Antibody mutants against 7,8-dihydroneopterin aldolase

The starting design is an antibody Fv modelled against helices and loops of 7,8-dihydroneopterin aldolase from Legionellales.

Starting design: VH: QVQLQESGPGLVKPSETLSLTCTVSGFSADDYNVHWVRQAPGKGLEWLGVINMIEITHYNTPFTSRLTISVDTSKNQFSLKLSSVTAADTAVYYCARMLKKPLDHWGQGTLVTVSS VL: EIVLTQSPDFQSVTPKEKVTITCRASQSESYLRHWYQQKPDQSPKLLIKHVTELASGIPSRFSGSGSGTDFTLTINSLEAEDAATYYCQQSYFNIYTFGQGTKLEIK

Target: MDLLIISALCVKTHIGIYEWEQKITQTLEVDIEIATDKRNCQDKIENTLDYDAIAKKVTSYVENNSFALIETVAENIADLIIKSFAISQINICVSKPNAIKNAKNVSIKIFRTC

Structure prediction before any mutation:
């Protein structure tokens, strides 16, 4: 199984359950892995997933909305990609850097199928 | 060219449902959040609600029991329904597109009068 | 709940003067603030986004500033065409709020 991978897509949004978190912009990192078959693309863009379109749509969604939970961000990104690009299998990881002083980040990783 | 255009009946009777359509062009309805805002005659702007790219809605608190915002992406149309209207719901109703939080394009607005 | 209070509600102004409109949030240090201009019998138009950025096609005589709870719209040399009502707007957790508006008229 071939994977299309978009790593560390940086998006800025309002994220958190506390009022003060909704007053500041924070950067989330999004990792996206999509099952695909690239063996017969014949070096043609119409025969493969448009990773630029996927990244732009995810960025637009996250930056245009505010969220309480990174779990919700991950769920909504999965729904968006599955609906918009007819994807059957996807892994999403959403990371909130600097959420814990002595940890690199706090992350949620989900797997969704159509 | 980005355009939004509101349409619907100009007159609605009290206790009935106000129903409006916002037809958009120059962008796809599933690529942007669209907001509804109203303005009573001589008054300021009042935010009603928003629908996002996966059809999740958020409503201004006074309207949560009466307001429904929806979208038909195949027709590039957004809809607003406001039930149980009174004279206080007389206003110009706008739809507007959101881009990175601000409302960057607005429709021309449509006046709805609630009267017997 | 966050309330946006604009000052003044109304001002009669002379062309070429500098005009300042303020918007005060009841609480918040966010800069999710935007300004809209509404000329008589017209739809609102985005004027300034993200506190300081001019929207496309807006003359440079308009500027925005502010932080915390206090935000300011400035018109450095008023033109007759700037007679309009001005609204500040903020968003919080997907909920939008407008100020009550400031009407500018030309003397």
């Amino acid at each position: 199984m071939d994977l299309l991978i978009i790593s560390a897509l940086c998006v800025k949004t309002h994220i958190g359950i506390y009022e003060w978190e909704q007053k500041i912009t924070q950067t989330l990192e999004v990792d996206i892995e999509i099952a695909t078959d690239k063996r017969n693309c014949q070096d043609k863009i119409e025969n493969t997933l448009d990773y630029d379109a996927i990244a732009k749509k995810v960025t637009s969604y996250v930056e245009n909305n505010s969220f309480a939970l990174i779990e919700t961000v991950a769920e909504n990104i999965a729904d968006l990609i599955i609906k918009s690009f007819a994807i059957s299998q996807i892994n999403i990881c959403v990371s909130k850097p600097n959420a814990i002083k002595n940890a690199k980040n706090v992350s949620i990783k989900i797997f969704r199928t159509c | 060219q980005v355009q939004l255009q509101e349409s619907g009946p100009g007159l609605v009777k009290p206790s009935e449902t106000l129903s409006l359509t916002c037809t958009v062009s120059g962008f796809s309805a599933d690529d942007y959040n669209v907001h509804w805002v109203r303005q009573a005659p001589g008054k300021g702007l009042e935010w009603l609600g928003v629908i996002n790219m996966i059809e999740i809605t958020h409503y201004n608190t006074p309207f949560t029991s009466r307001l429904t915002i929806s979208v038909d992406t195949s027709k590039n149309q957004f809809s607003l329904k406001l039930s149980s209207v009174t004279a206080a719901d007389t206003a110009v109703y706008y739809c507007a597109r959101m881009l990175k939080k601000p409302l960057d394009h607005w429709g021309q607005g449509t006046l709805v009068t609630v009267s017997s | 709940e966050i309330v946006l209070t604009q000052s003044p509600d109304f001002q009669s102004v002379t062309p070429k003067e500098k005009v300042t409109i303020t918007c005060r949030a009841s609480q918040s240090e966010s800069y999710l603030r935007h300004w809209y201009q509404q000329k008589p019998d017209q739809s609102p138009k985005l004027l300034i986004k993200h506190v300081t950025e001019l929207a496309s096609g807006i003359p440079s005589r308009f500027s925005g500033s502010g932080s915390g709870t206090d935000f300011t719209l400035t018109i450095n040399s008023l033109e007759a065409e700037d007679a309009a009502t001005y609204y500040c707007q903020q968003s919080y957790f997907n909920i939008y709020t407008f100020g009550q508006g400031t009407k500018l008229e030309i003397k």

HC and LC mark the antibody's heavy and light chains, each numbered sequentially; unprefixed residues are the target's. The second HC loop lies against Tyr61 and Leu80, the first and third reach Asn64, and the LC covers Ser66 through Ala68. All structures and binding effects are computed predictions, not measurements.

1. Q: HC Asn52 hydrogen-bonds to Tyr61, and HC Ile54 rests against Tyr61, Asn76 and Leu80. Say we introduce HC Asn52→Ile/Ile54→Thr: gain, loss or no real change in binding? A: A large predicted loss. No reliable pose emerges, and neither mutation can be blamed alone.

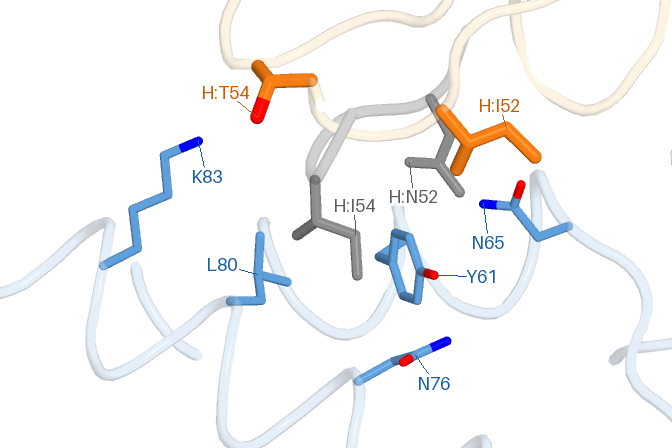
HC Asn52→Ile/Ile54→Thr overlaid on the earlier pose near Tyr61 and Leu80, with old side chains gray, new ones orange and target residues blue. Dashes in these pictures mark polar contacts in a single prediction; the text goes by what most predictions agree on, which may be fewer bonds.

2. Q: HC Asn33 hydrogen-bonds to Asn65 and the Asn64 backbone. Would one expect HC Asn33→Ile to bind less well than the start? A: Yes, weaker binding is predicted. The pose is uncertain, but isoleucine's side chain cannot form those bonds.

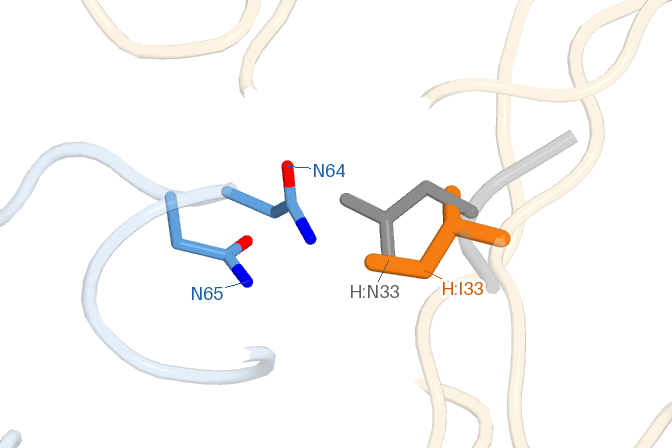
HC Asn33→Ile beside Asn64 and Asn65.

3. Q: HC Asn52 bonds to Tyr61, while LC Glu29 grazes Lys23. Does HC Asn52→Asp/LC Glu29→Gln strengthen, weaken or preserve binding? A: Strengthens it greatly, by prediction, making this the running best. Both positions keep their contacts, and the LC Ser28 backbone gains a hydrogen bond to Lys23. Aspartate may accept tyrosine's hydrogen bond more strongly, though neither mutation is tested alone.

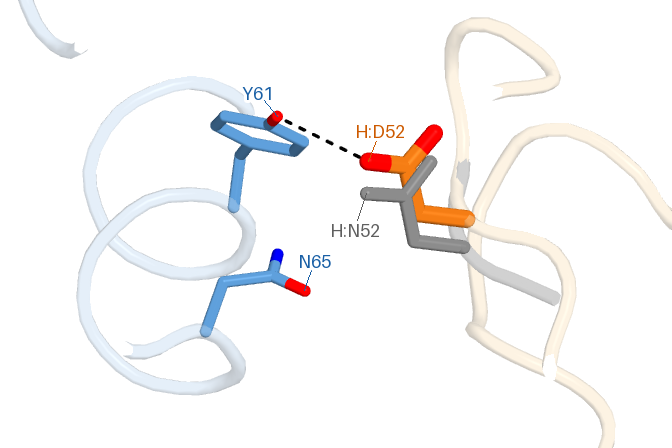
HC Asn52→Asp beside Tyr61 and Asn65.

4. Q: LC Leu32 now only brushes His14. Say we make LC Leu32→Thr: gain, loss or neither? A: No real change is predicted, and leucine stays. Threonine finds no lasting partner, suggesting that this contact matters little.

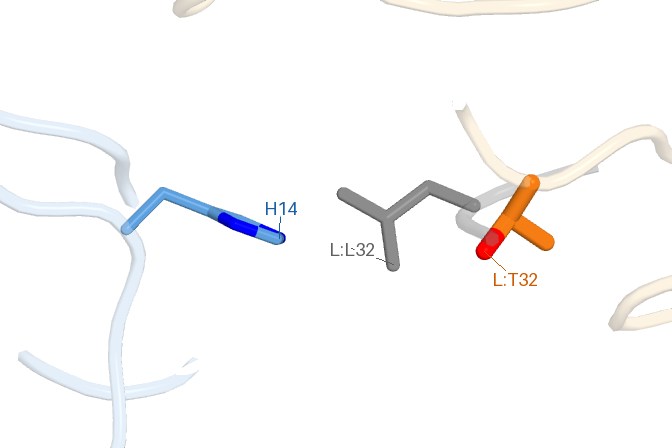
LC Leu32→Thr near His14.

5. Q: LC Gln29 skims Lys23, and LC Ser30 leans on it. Should LC Gln29→Asp/Ser30→Asp bind less well? A: No, comparable binding is expected, and the running best stands. Only LC Asp30 reaches Lys23, faintly, so the added charges apparently earn no salt bridge.

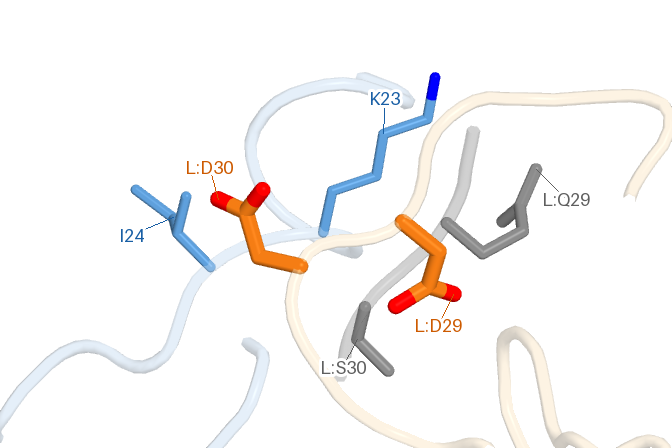
LC Gln29→Asp/Ser30→Asp near Lys23 and Ile24, with the old binder superimposed.

6. Q: LC Ser30 meets Lys23, LC Leu32 grazes His14, and LC Tyr92 lies against Glu19 and Gln22. What is your estimate for LC Ser30→Arg/Leu32→Ile/Tyr92→Pro? A: Weaker predicted binding. Arginine puts positive charge beside Lys23, the other two positions lose touch, and the LC Ser28 bond disappears. Repulsion and lost aromatic packing could both contribute.

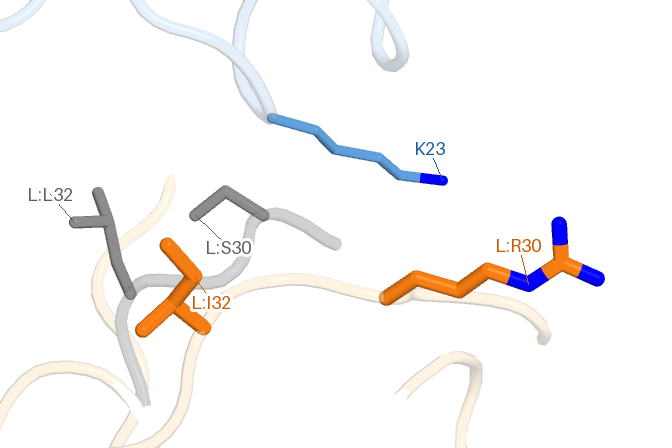
LC Ser30→Arg/Leu32→Ile near Lys23, with the old binder superimposed.

7. Q: HC Asp52 bonds to and presses against Tyr61. Suppose we make HC Asp52→Ala: gain, loss or neither? A: A large predicted loss, with no dependable pose. This lone mutation suggests that the polar contact with Tyr61 anchors the interface.

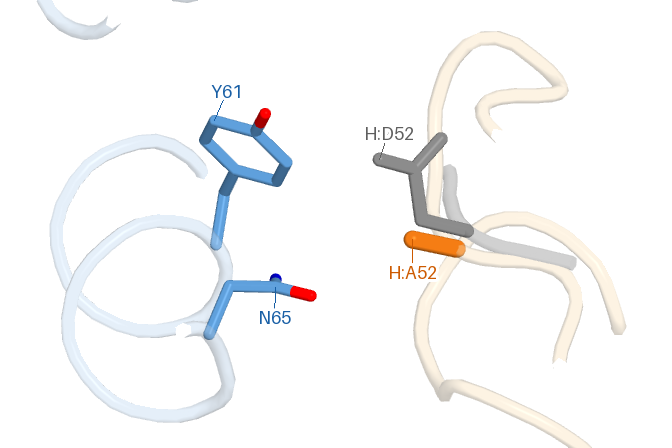
HC Asp52→Ala beside Tyr61 and Asn65.

8. Q: HC Met98 rests on Asn64. Is the HC Met98→Gln mutant expected to bind less well than the running best? A: No, better binding is predicted, and this becomes the running best. Glutamine hydrogen-bonds to the Asn64 backbone, and HC Lys100 gains a salt bridge to Glu63, although some packing is lost elsewhere. An amide probably suits this polar patch better than methionine does.

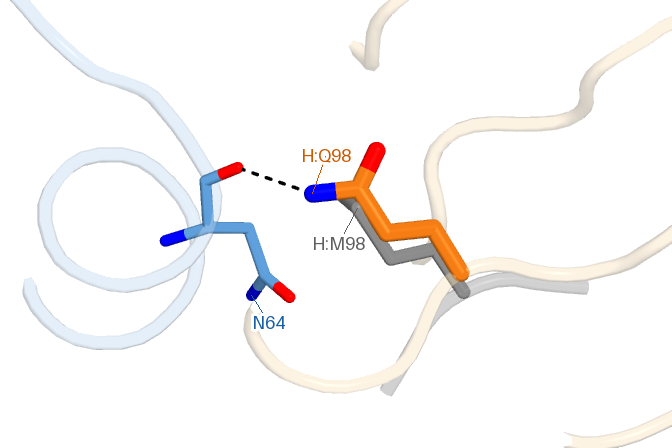
HC Met98→Gln beside Asn64.

9. Q: HC Ala29 and HC Pro102 have no stable target contact, while LC Tyr31 touches Lys23. Does HC Ala29→Val/HC Pro102→Ser/LC Tyr31→Lys strengthen, weaken or preserve binding? A: Strengthens it, as modelled, and all three carry forward. None contacts the target steadily, yet hydrogen bonds appear from HC Gln98 to Asn64, HC Lys101 to His14 and the HC Met53 backbone to Lys83. Salt bridges from HC Asp30 to Lys57 and HC Lys100 to Glu63 lapse. The benefit may be indirect, through loop shape.

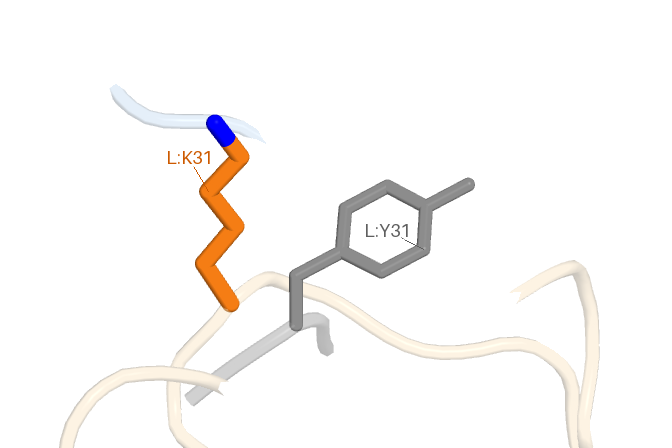
LC Tyr31→Lys with the old binder superimposed and no target residue close enough to draw.

10. Q: HC Asp52 bonds to Tyr61, the HC Lys100 backbone bonds to Asn64, and LC Ser30 touches Lys23. Say we build HC Asp52→Phe/HC Lys100→Arg/LC Ser30→Ala: gain, loss or neither? A: A large computed loss. Phenylalanine lies against Tyr61 and Leu80, arginine keeps the backbone bond, and alanine loses contact. Extra packing seemingly cannot replace the Tyr61 hydrogen bond, though the other mutations may contribute.

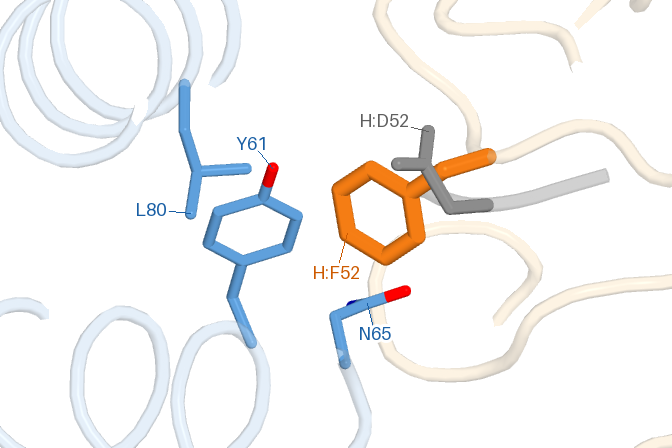
HC Asp52→Phe among Tyr61, Asn65 and Leu80.

11. Q: HC Asp52 and HC Ile54 both engage Tyr61, and LC Asn94 bonds to the Ser66 backbone. Should HC Asp52→Arg/HC Ile54→Thr/LC Asn94→Tyr bind less well? A: Yes, far weaker binding is predicted. Without a trustworthy pose, the cause cannot be assigned among these positions.

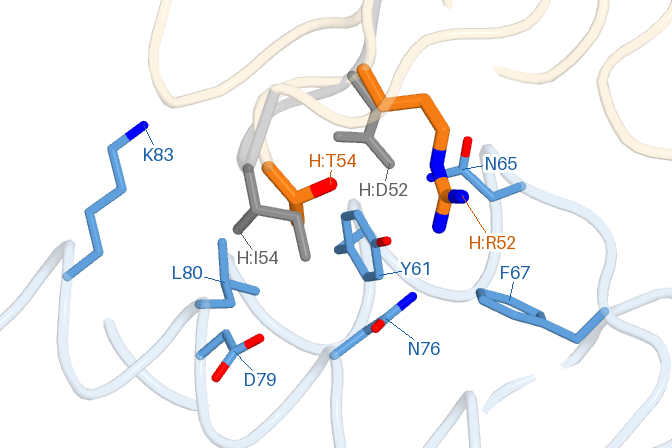
HC Asp52→Arg/Ile54→Thr overlaid on the earlier pose near Tyr61, Asn76 and Leu80.

12. Q: HC Asn33 bonds to Asn65, and LC Ser28 just reaches Lys23. What is your estimate for HC Asn33→Ser/LC Ser28→Tyr? A: Modelled binding weakens. Tyrosine settles against Glu19, but serine has no steady partner, plausibly because it is too short to reach Asn65.

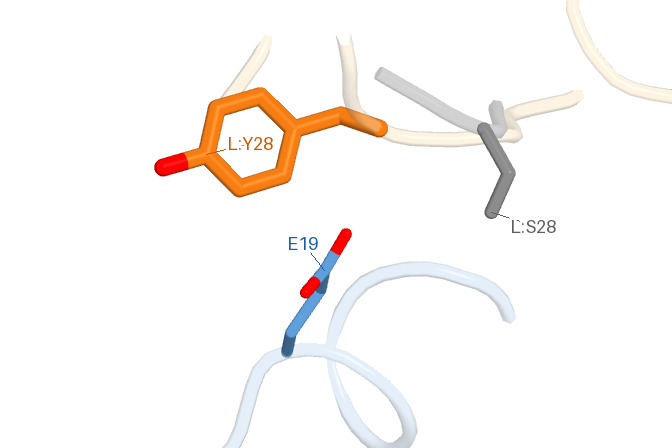
LC Ser28→Tyr near Glu19, with the old binder superimposed.

13. Q: HC Lys101 hydrogen-bonds to His14 and Ser66 and lies along Asn64 and Asn65. Say we try HC Lys101→His: gain, loss or neither? A: No real change is computed, so lysine stays. Histidine trades those bonds for one to the Glu63 backbone. It keeps the packing and a main-chain bond to Asn64, which may suffice.

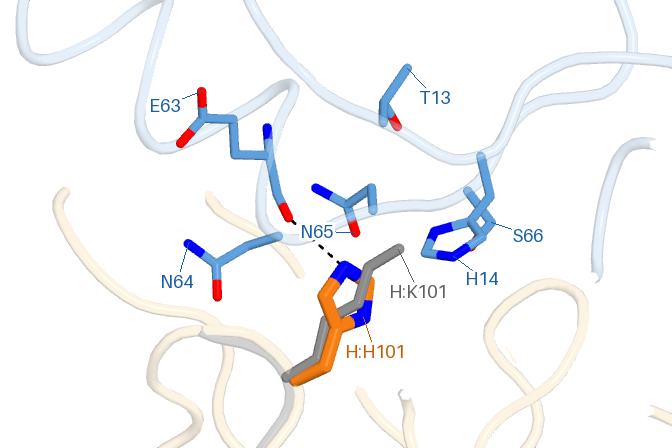
HC Lys101→His near His14, Glu63, Asn64 and Ser66.

14. Q: HC Lys100 and HC Lys101 hold Asn64 through their backbones, and LC Phe93 covers Gln22 and Ser66 through Ala68. Would HC Lys100→Glu/HC Lys101→Arg/LC Phe93→Gly bind less well? A: No, similar binding is expected, and the running best stands. The backbone bonds survive, arginine bonds to Thr13, Ser66 and the Glu63 and Asn65 backbones, and glycine bonds to Ser66. These contacts may offset the missing ring.

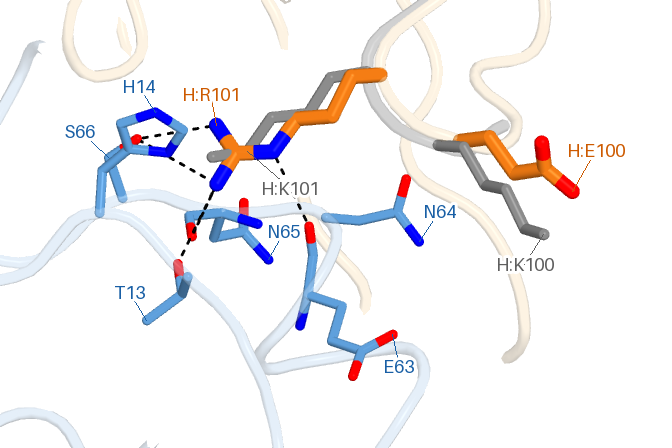
HC Lys100→Glu/Lys101→Arg near Thr13, Glu63, Asn64 and Ser66.

15. Q: HC Asp30 forms a salt bridge with Lys83 and bonds through its backbone to Lys57. Does HC Asp30→Gly strengthen, weaken or preserve binding? A: Preserves it, by prediction, and aspartate stays. The Lys57 bond persists, and HC Asn33 gains one to the Asn64 backbone. Lys83 also loses its links to HC Met53 and HC Glu55, so those contacts appear dispensable.

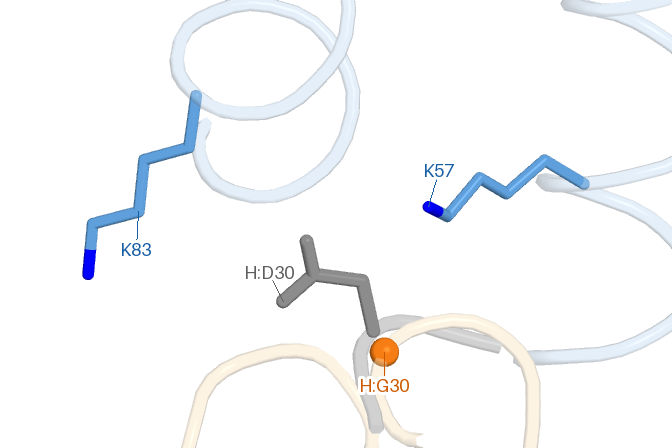
HC Asp30→Gly near Lys57 and Lys83.

The overall best is mutant 9, predicted to bind far better than the start, with a confidently modelled interface. It carries HC Ala29→Val/Asn52→Asp/Met98→Gln/Pro102→Ser and LC Glu29→Gln/Tyr31→Lys.

Final design: VH: QVQLQESGPGLVKPSETLSLTCTVSGFSVDDYNVHWVRQAPGKGLEWLGVIDMIEITHYNTPFTSRLTISVDTSKNQFSLKLSSVTAADTAVYYCARQLKKSLDHWGQGTLVTVSS VL: EIVLTQSPDFQSVTPKEKVTITCRASQSQSKLRHWYQQKPDQSPKLLIKHVTELASGIPSRFSGSGSGTDFTLTINSLEAEDAATYYCQQSYFNIYTFGQGTKLEIK

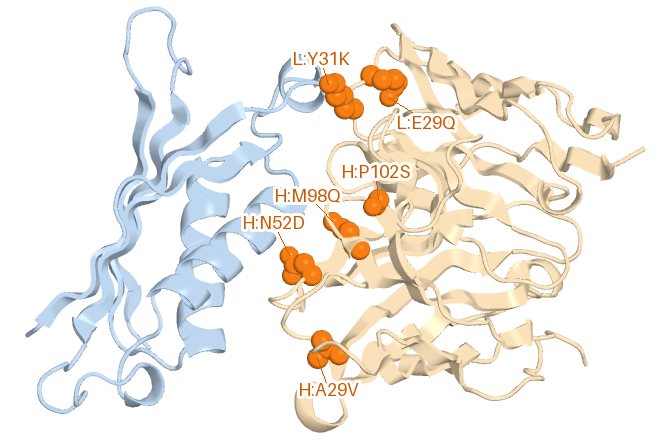
The final complex, with the target pale blue, the binder pale orange and side chains that differ from the start as orange spheres.

The predictions favor polar partners for Tyr61, Asn64 and Asn65: aspartate at HC 52, glutamine at HC 98 and asparagine at HC 33, respectively. Hydrophobic HC Met53 and HC Ile54 cover Tyr61 and Leu80, and LC Asn94 holds the Ser66 backbone, though none is tested alone. HC 30, HC 100 and HC 101 tolerate other side chains, probably because their backbone bonds persist. The predictions disfavor nonpolar or bulky residues at HC 52 and giving up the amide at HC 33. Less certainly, they argue against arginine at LC 30, beside Lys23, and proline in place of LC Tyr92.